Mutating a minibinder against a VapC family toxin

The most distinctive residue of this site was an arginine on a target helix, a long, charged side chain at the head of a largely hydrophobic stretch. The target was a VapC family toxin from a type II toxin-antitoxin system of Terriglobia, and the binder was an 84-residue minibinder. All structures and binding effects here were model predictions, so experiments might disagree.

Target sequence: MLSGYLLDTHVVLTSVHQSVKLPSAIRAAIERGPNVISVISYWEVMIKSMKGKLDVGDPRIWWPETLLSLSATPLPILPSQVERLHNLPRIHADPFDRLLIAQAIAEKLTLLTWDSEILKYAPDRFSVVH

Starting binder: NTLERYEAIFNAFMEIFVQALENGEIDDEKTYKRGMKVLNKMLDKLVKKFGADKTLEMLEKYKDIIKDDELYEKFKGLIKARKN

Computed backbone of the complex, before any changes:
Amino acid sequence: MLSGYLLDTHVVLTSVHQSVKLPSAIRAAIERGPNVISVISYWEVMIKSMKGKLDVGDPRIWWPETLLSLSATPLPILPSQVERLHNLPRIHADPFDRLLIAQAIAEKLTLLTWDSEILKYAPDRFSVVH
Amino acid sequence: NTLERYEAIFNAFMEIFVQALENGEIDDEKTYKRGMKVLNKMLDKLVKKFGADKTLEMLEKYKDIIKDDELYEKFKGLIKARKN
Repeated sequence: MLSGYLLDTHVVLTSVHQSVKLPSAIRAAIERGPNVISVISYWEVMIKSMKGKLDVGDPRIWWPETLLSLSATPLPILPSQVERLHNLPRIHADPFDRLLIAQAIAEKLTLLTWDSEILKYAPDRFSVVH
Repeated sequence: NTLERYEAIFNAFMEIFVQALENGEIDDEKTYKRGMKVLNKMLDKLVKKFGADKTLEMLEKYKDIIKDDELYEKFKGLIKARKN
């Protein structure tokens, strides 16, 4: 069973590209670990890179490079995680965020995020550090 | 736990970058050099944490997956070069 911190996509990108901008609680959690990065974040980065909205170079190299940089376990998408979406309130529309929350619940991981929309779901449903 | 994490990172690299390289999908020098830099950093960490022999065991799981024998031997040689 995985344990540790699931990083939302913005936390991942900030950690590897602009680490000085990390909130102190999130930086401390990442340093303590263990860290988990979802294939959902790879998917989001791939889409944004293909649209020219994010420059990470080739995302296919960015992904393993980022995992290595943060000493992070990659987390696949599983049906058991997807089914957790059924019980999530419809607070916001971002499907990447909603599935990350579902993964955090299903895998009992602590989500690292400072996204105000994601924080509306916590703390009643999952552990979060912001 | 630590071994499983680094095995997963190694597998991600092999399944994405190495397969793209073998399929001729890496089409520019900058991307190739960046991928090789990541490989070298990864091998440094793996050998430091687990030793060359354990790292060779991880690579051996890809013996039948890496189709280019010269590429496989190149990676094997890179790991062996890090042996003390």

The binder used its first two helices and the loop between them to cover a stretch of the target from V56 to P74. Each variant was made from the best design so far, which I call the baseline, and every mutation was in the binder.

1. I16F+E25F changed two neighbors of target R60: I16 on helix 1 rested against it, and E25 in the loop formed a salt bridge with it. The way I see it, the pair was a large loss for predicted binding. No reliable binding pose emerged. Losing the charge pair or crowding the arginine with rings could have been responsible, but the two mutations were not separated.

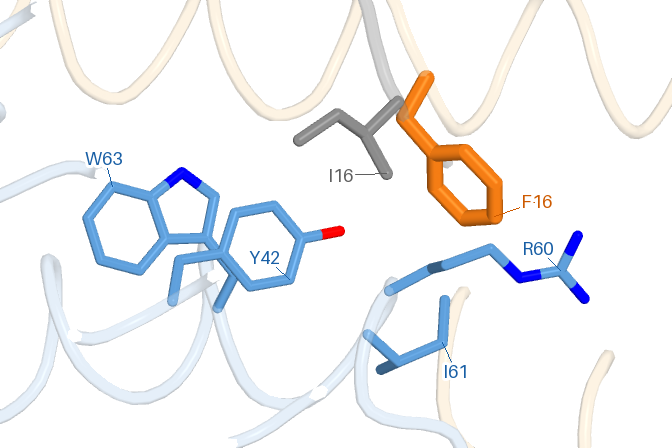
I16F beside target Y42, R60, I61 and W63, with the old side chain gray, the new one orange and target residues blue. In every panel, a dashed line is a polar contact in that particular model; only those that persist from model to model count as bonds in the text.

2. L46I altered a helix 2 residue that had no consistent contact with the target. The modelled outcome was a less stable complex. Isoleucine also stayed off the target, while binder I9 lost its contact with target A72. A β-branched side chain may have suited the helix less well, though the contacts offered little explanation.

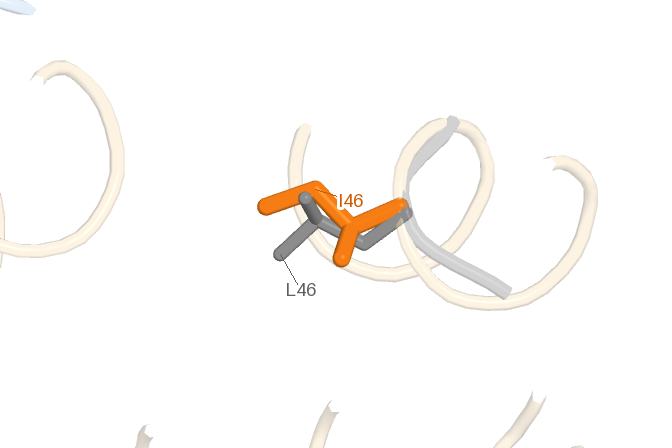
L46I, with no target residue near enough to draw.

3. R5V replaced a helix 1 arginine that hydrogen-bonded to the backbone of target S71 and lay along S71, A72 and T73. The resulting complex was predicted to be looser than with the baseline. Valine only grazed those residues; binder Y6 picked up target L68, and binder I9 lost target A72. Valine was probably too short to cover this stretch, and its side chain could not donate a hydrogen bond.

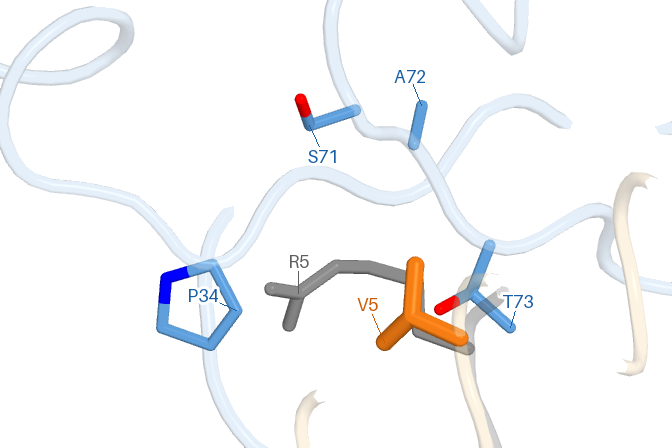
R5V beside target P34, S71, A72 and T73.

4. R34I changed a helix 2 arginine that hydrogen-bonded to the target's V56 backbone, leaned on its I61 and formed a salt bridge with its E65. This variant was expected to bind far more weakly than the baseline. It could not be placed on the target with confidence. Isoleucine kept some hydrophobic character, so I suspect the missing pieces were arginine's reach and charged tip.

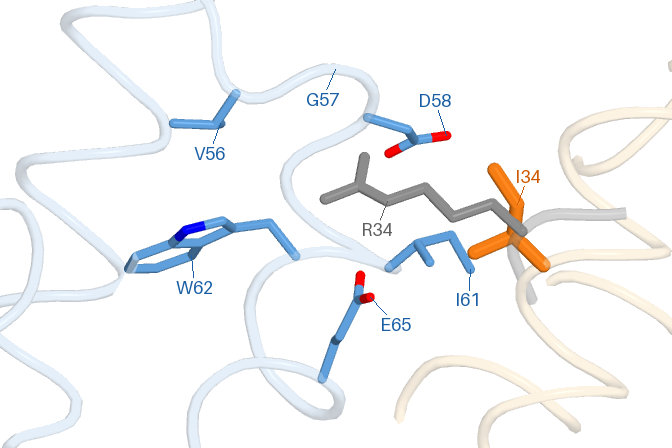
R34I among target V56, D58, I61, W62 and E65.

5. E25M removed the loop carboxylate that paired with target R60. Incorporating it reduced predicted affinity. M25 made a hydrogen bond to R60 involving backbone, which apparently did not make up for the lost attraction between opposite charges.

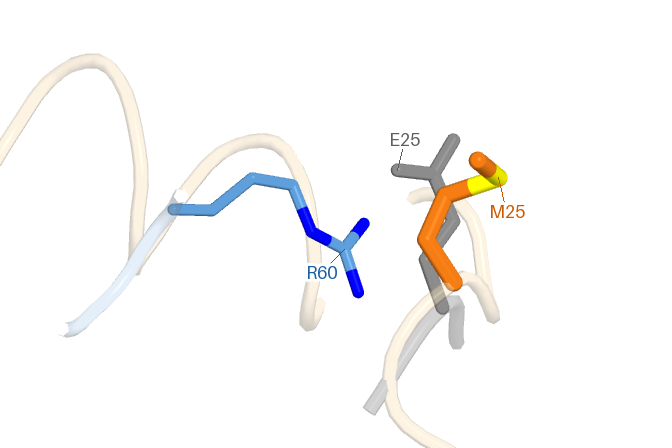
E25M next to target R60.

6. K45E reversed the charge of a helix 2 lysine that lay against target L68 and hydrogen-bonded to its backbone. I read the prediction as a large loss for binding. Glutamate hardly reached L68, which binder K41 now contacted. Binder Y6 also lost its hydrogen bond to target S71, and binder I9 lost target A72. Unlike lysine, a carboxylate cannot donate to a backbone carbonyl, and the shorter chain may have covered L68 poorly.

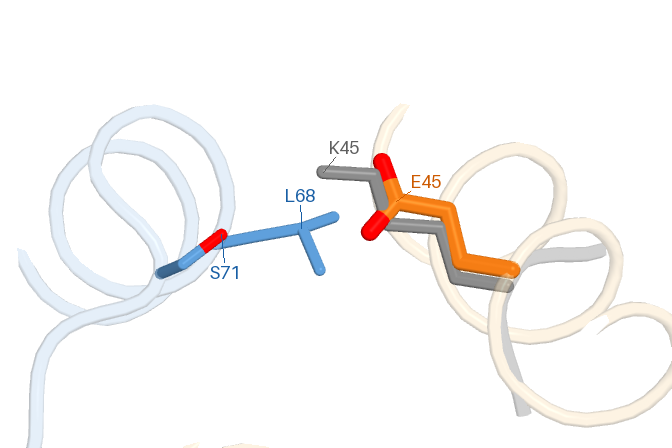
K45E near target L68 and S71.

7. M42L swapped a helix 2 methionine that sat against target L68. The computed outcome was a more stable complex, and this variant became the baseline. Leucine kept the L68 contact, binder Y6 joined it there, and binder A20 settled against target R60, although binder I9 gave up target S71 and A72. Being less flexible than methionine, leucine may have filled the same hydrophobic spot at a lower cost in conformational freedom.

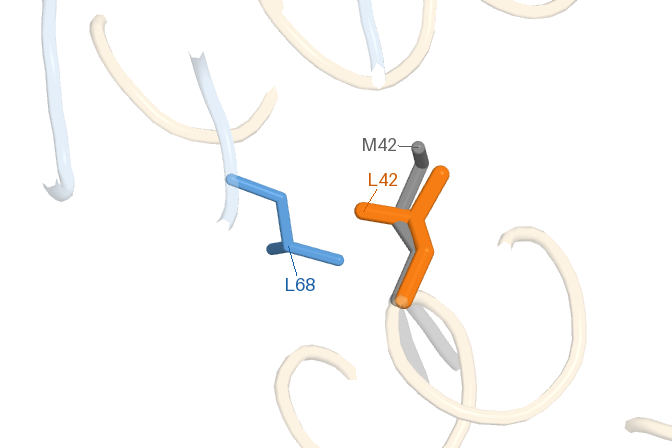
M42L next to target L68.

8. K45Y replaced the helix 2 lysine, which in the new baseline still rested on target L68 but no longer hydrogen-bonded to it. The modelled complex was much looser than with the baseline. Tyrosine made no lasting contact with the target. Its rigid ring perhaps could not follow the path that a flexible lysine took along L68, and the positive charge was gone too.

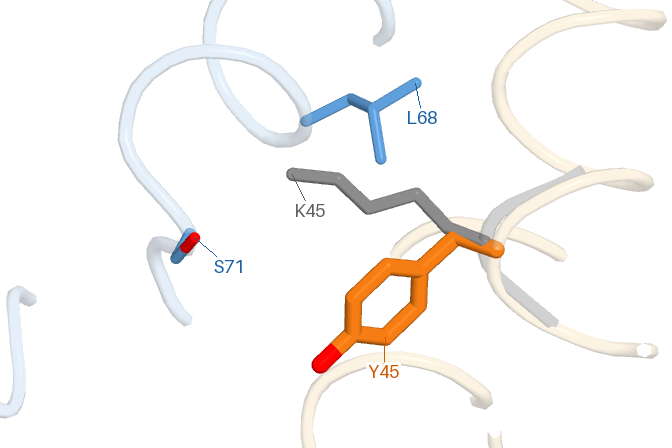
K45Y near target L68 and S71.

9. A20E put a carboxylate on helix 1, where alanine touched target R60. The variant was predicted to bind more weakly than the baseline. E20 kept that contact and formed a salt bridge with R60, but binder E25 lost its own. Binder Y6 and K45 also came off target L68, while binder I9 regained target S71 and A72. The two glutamates seemed to compete for one arginine, so the new bridge merely replaced an existing one.

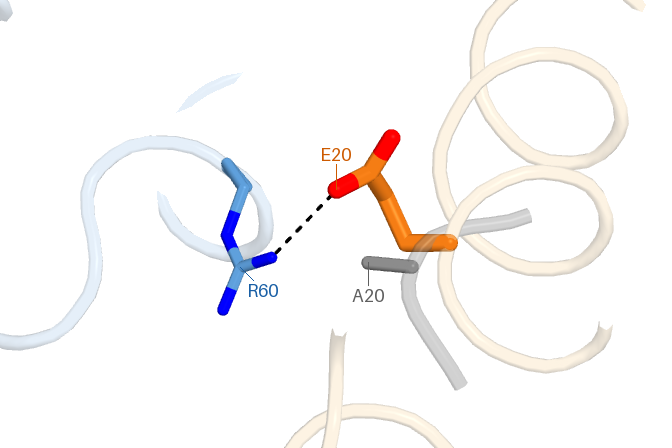
A20E next to target R60.

10. R34E reversed the charge of the arginine that engaged the target's V56 backbone, I61 and E65. Incorporating it sharply reduced computed affinity. There was no trustworthy pose to inspect. Glutamate could supply neither the hydrogen bond donor nor the positive charge, and it may also have repelled target E65 and nearby D58.

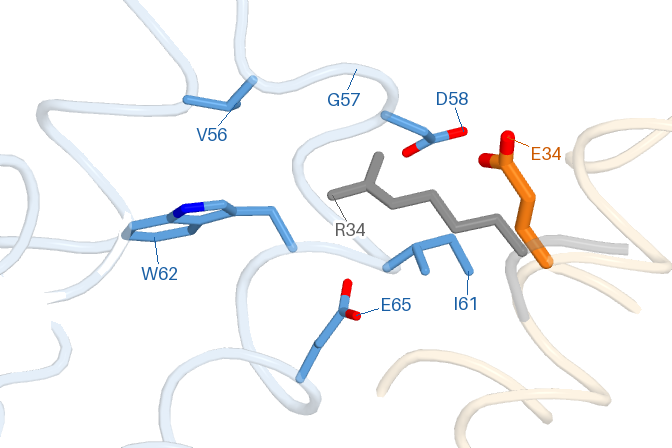
R34E among target V56, D58, I61, W62 and E65.

11. I9E changed a helix 1 isoleucine nestled against target L67 and L68. As I see it, this was a large predicted loss for binding. Glutamate only brushed L68. Binder R5 lost its packing against target S71 and A72, and binder Y6 left L68, although binder V38 gained target P64. The likely problem was that two leucines offer a charge nothing in exchange for the water it must shed.

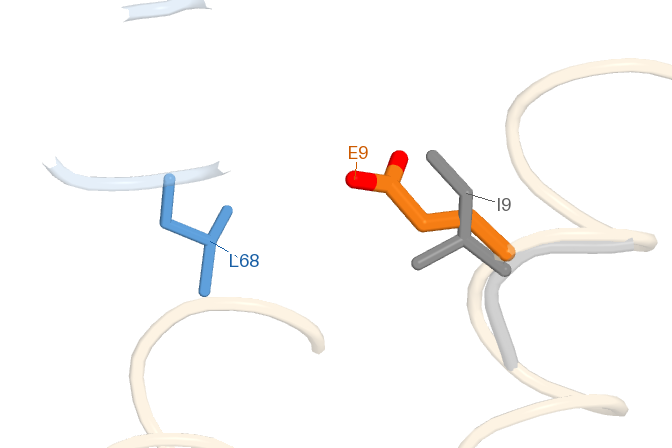
I9E near target L68, with the old binder laid onto the new pose.

12. A12M lengthened a helix 1 alanine that lightly touched target W63, P64 and L67. The predicted outcome was a much less stable complex. Methionine reached target P74, but binder Y6 lost its hydrogen bond to target S71 and binder A20 came off target R60. With losses toward both ends of the helix, my guess is that the added bulk kept it from seating properly.

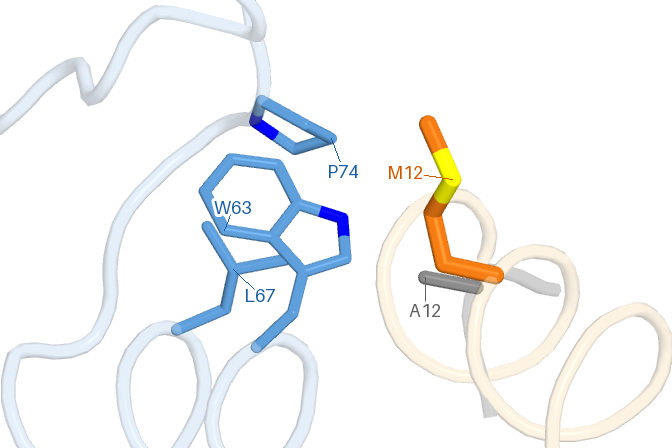
A12M beside target W63, L67 and P74.

13. R34M put a long, neutral side chain in place of the arginine that contacted target V56, I61 and E65. The complex was computed to be far looser than with the baseline. Again, no dependable pose was found. Methionine mimics arginine's flexible stem fairly well, so together with R34I and R34E this pointed to the guanidinium group as the important part.

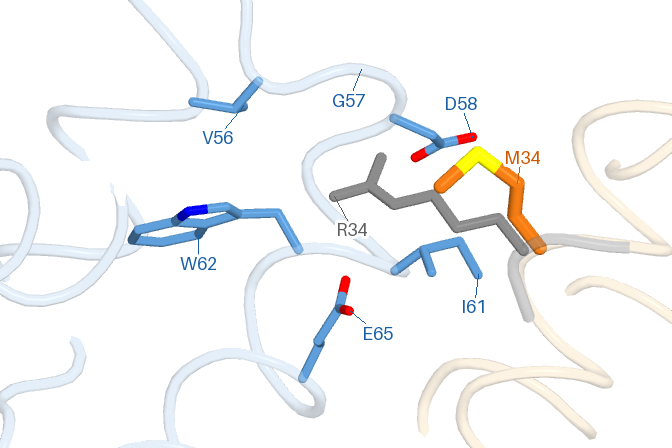
R34M among target V56, D58, I61, W62 and E65.

14. R5M+G35N changed both the arginine lying along target S71, A72 and T73 and a helix 2 glycine that just skimmed target I61. The variant was expected to bind much more weakly than the baseline. Its position on the target was uncertain. Methionine could not make arginine's hydrogen bond to the S71 backbone, and asparagine may have crowded I61, but I could not assign the effect to either.

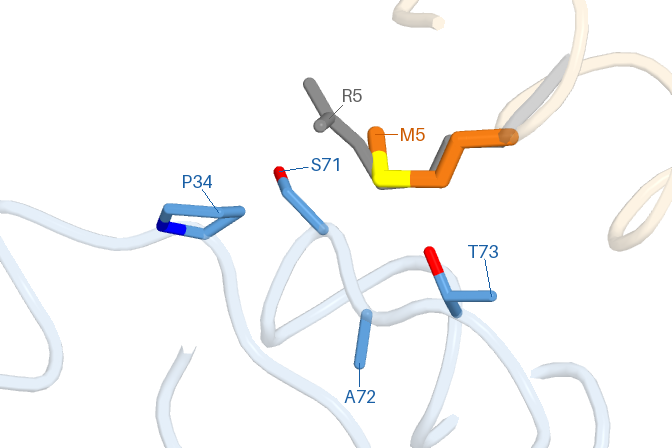
R5M beside target P34, S71, A72 and T73, with the variant laid onto the earlier design's pose.

15. L39Y altered a helix 2 leucine with no persistent target contact. Incorporating it boosted predicted affinity, so it joined M42L in the baseline. Tyrosine had no persistent target contact either, which left the gain unexplained. An effect on the binder's own packing was one possibility.

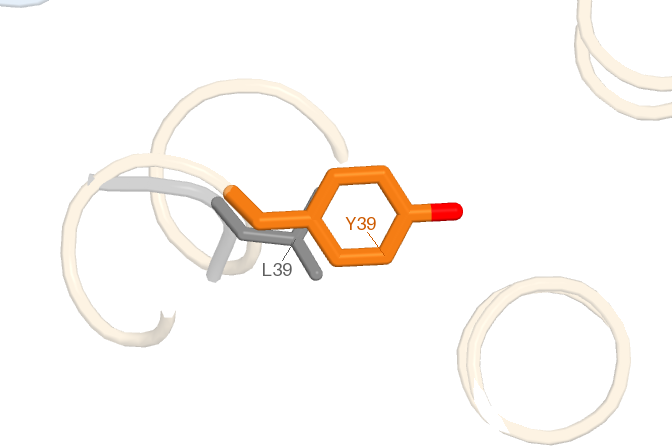
L39Y, with no target residue near enough to draw.

16. A20E+K45L changed two residues whose contacts were by now marginal, A20 with target R60 and K45 with target L68 and S71. To my eye, the prediction was a large loss for binding. No convincing pose came out. Competition for R60 may have recurred, and the other replacements of K45 had also fared badly, but the share of each mutation was unknown.

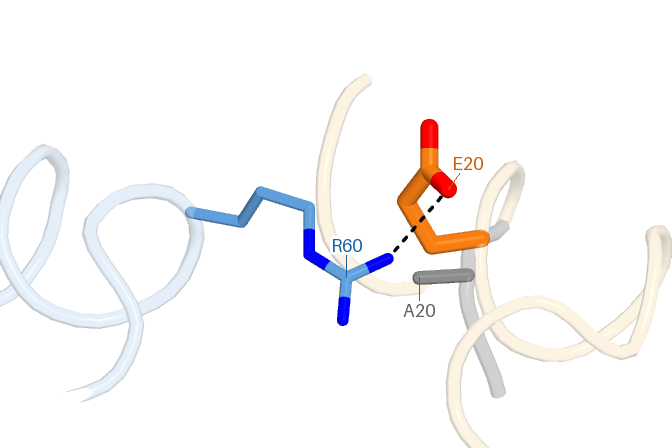
A20E next to target R60.

17. E25V put a small hydrophobic residue in place of the loop glutamate bridged to target R60. The modelled outcome was a strongly destabilized complex. Valine scarcely touched the arginine. As with E25M, the simplest reading was that a neutral side chain could not substitute for the salt bridge.

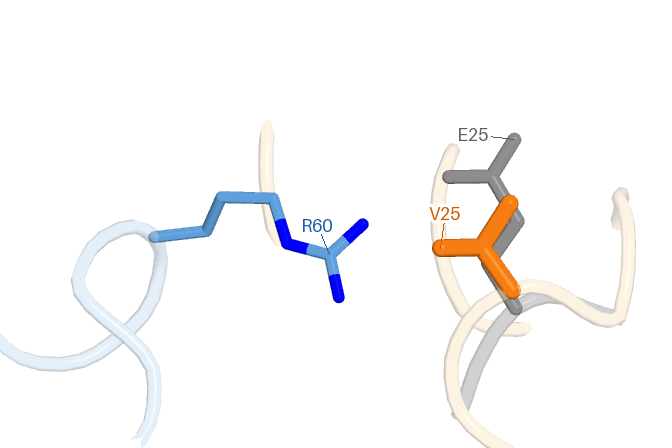
E25V next to target R60.

18. I16S+T31S shortened two side chains: I16 on helix 1 lay against target Y42, R60 and W63, while T31 on helix 2 grazed target D58 and I61. The complex was predicted to be tighter than with the baseline, and both mutations were kept. S16 still touched R60 and now hydrogen-bonded to its backbone, binder F17 gained a backbone-to-backbone hydrogen bond with R60, and S31 only brushed I61. The smaller residue at 16 may have let helix 1 approach more closely, but neither mutation was tested alone.

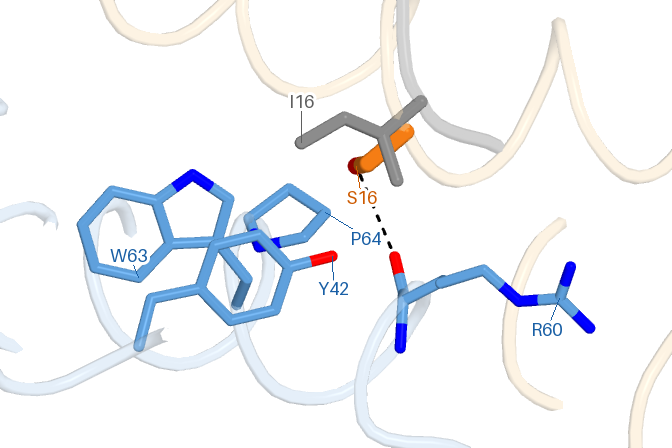
I16S beside target Y42, R60, W63 and P64.

The best design overall carried I16S+T31S+L39Y+M42L. It was predicted to bind far better than the starting binder, and its interface was modelled with confidence.

Final binder: NTLERYEAIFNAFMESFVQALENGEIDDEKSYKRGMKVYNKLLDKLVKKFGADKTLEMLEKYKDIIKDDELYEKFKGLIKARKN

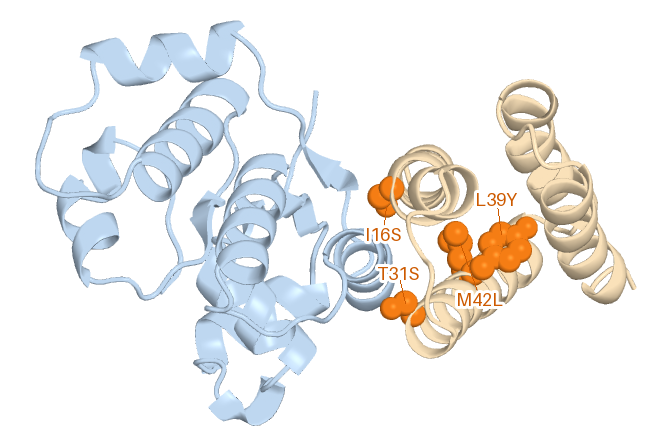
The whole final complex, with the target pale blue, the binder pale orange and side chains that differ from the start as orange spheres.

For this target, the predictions favored two charged anchors. Binder position 34 called for arginine, which engaged the target's V56 backbone, I61 and E65 together, and every replacement tried was a large predicted loss. Position 25 called for glutamate opposite target R60. Around that same arginine, small residues did best: alanine at 20, and serine at 16 when introduced together with serine at 31.

The predictions also favored a hydrophobic face along the target helix, with isoleucine at binder position 9 against target L67 and L68, leucine at 42 against L68, and a small alanine at 12. Binder A8, F13, F17 and V38 added packing but were never varied. At the far end, binder R5 and the untested Y6 hydrogen-bonded to target S71. Lysine at 45, tyrosine at 39 and leucine at 46 were preferred too, although none belonged to the final interface.

The changes to avoid, on these predictions, were a carboxylate at 9, bulk at 12, a rival glutamate at 20, a neutral residue at 25, and loss of the long, positive side chains at 5, 34 and 45. As A20E and A12M suggested, a new contact was worth judging only alongside whatever it displaced elsewhere.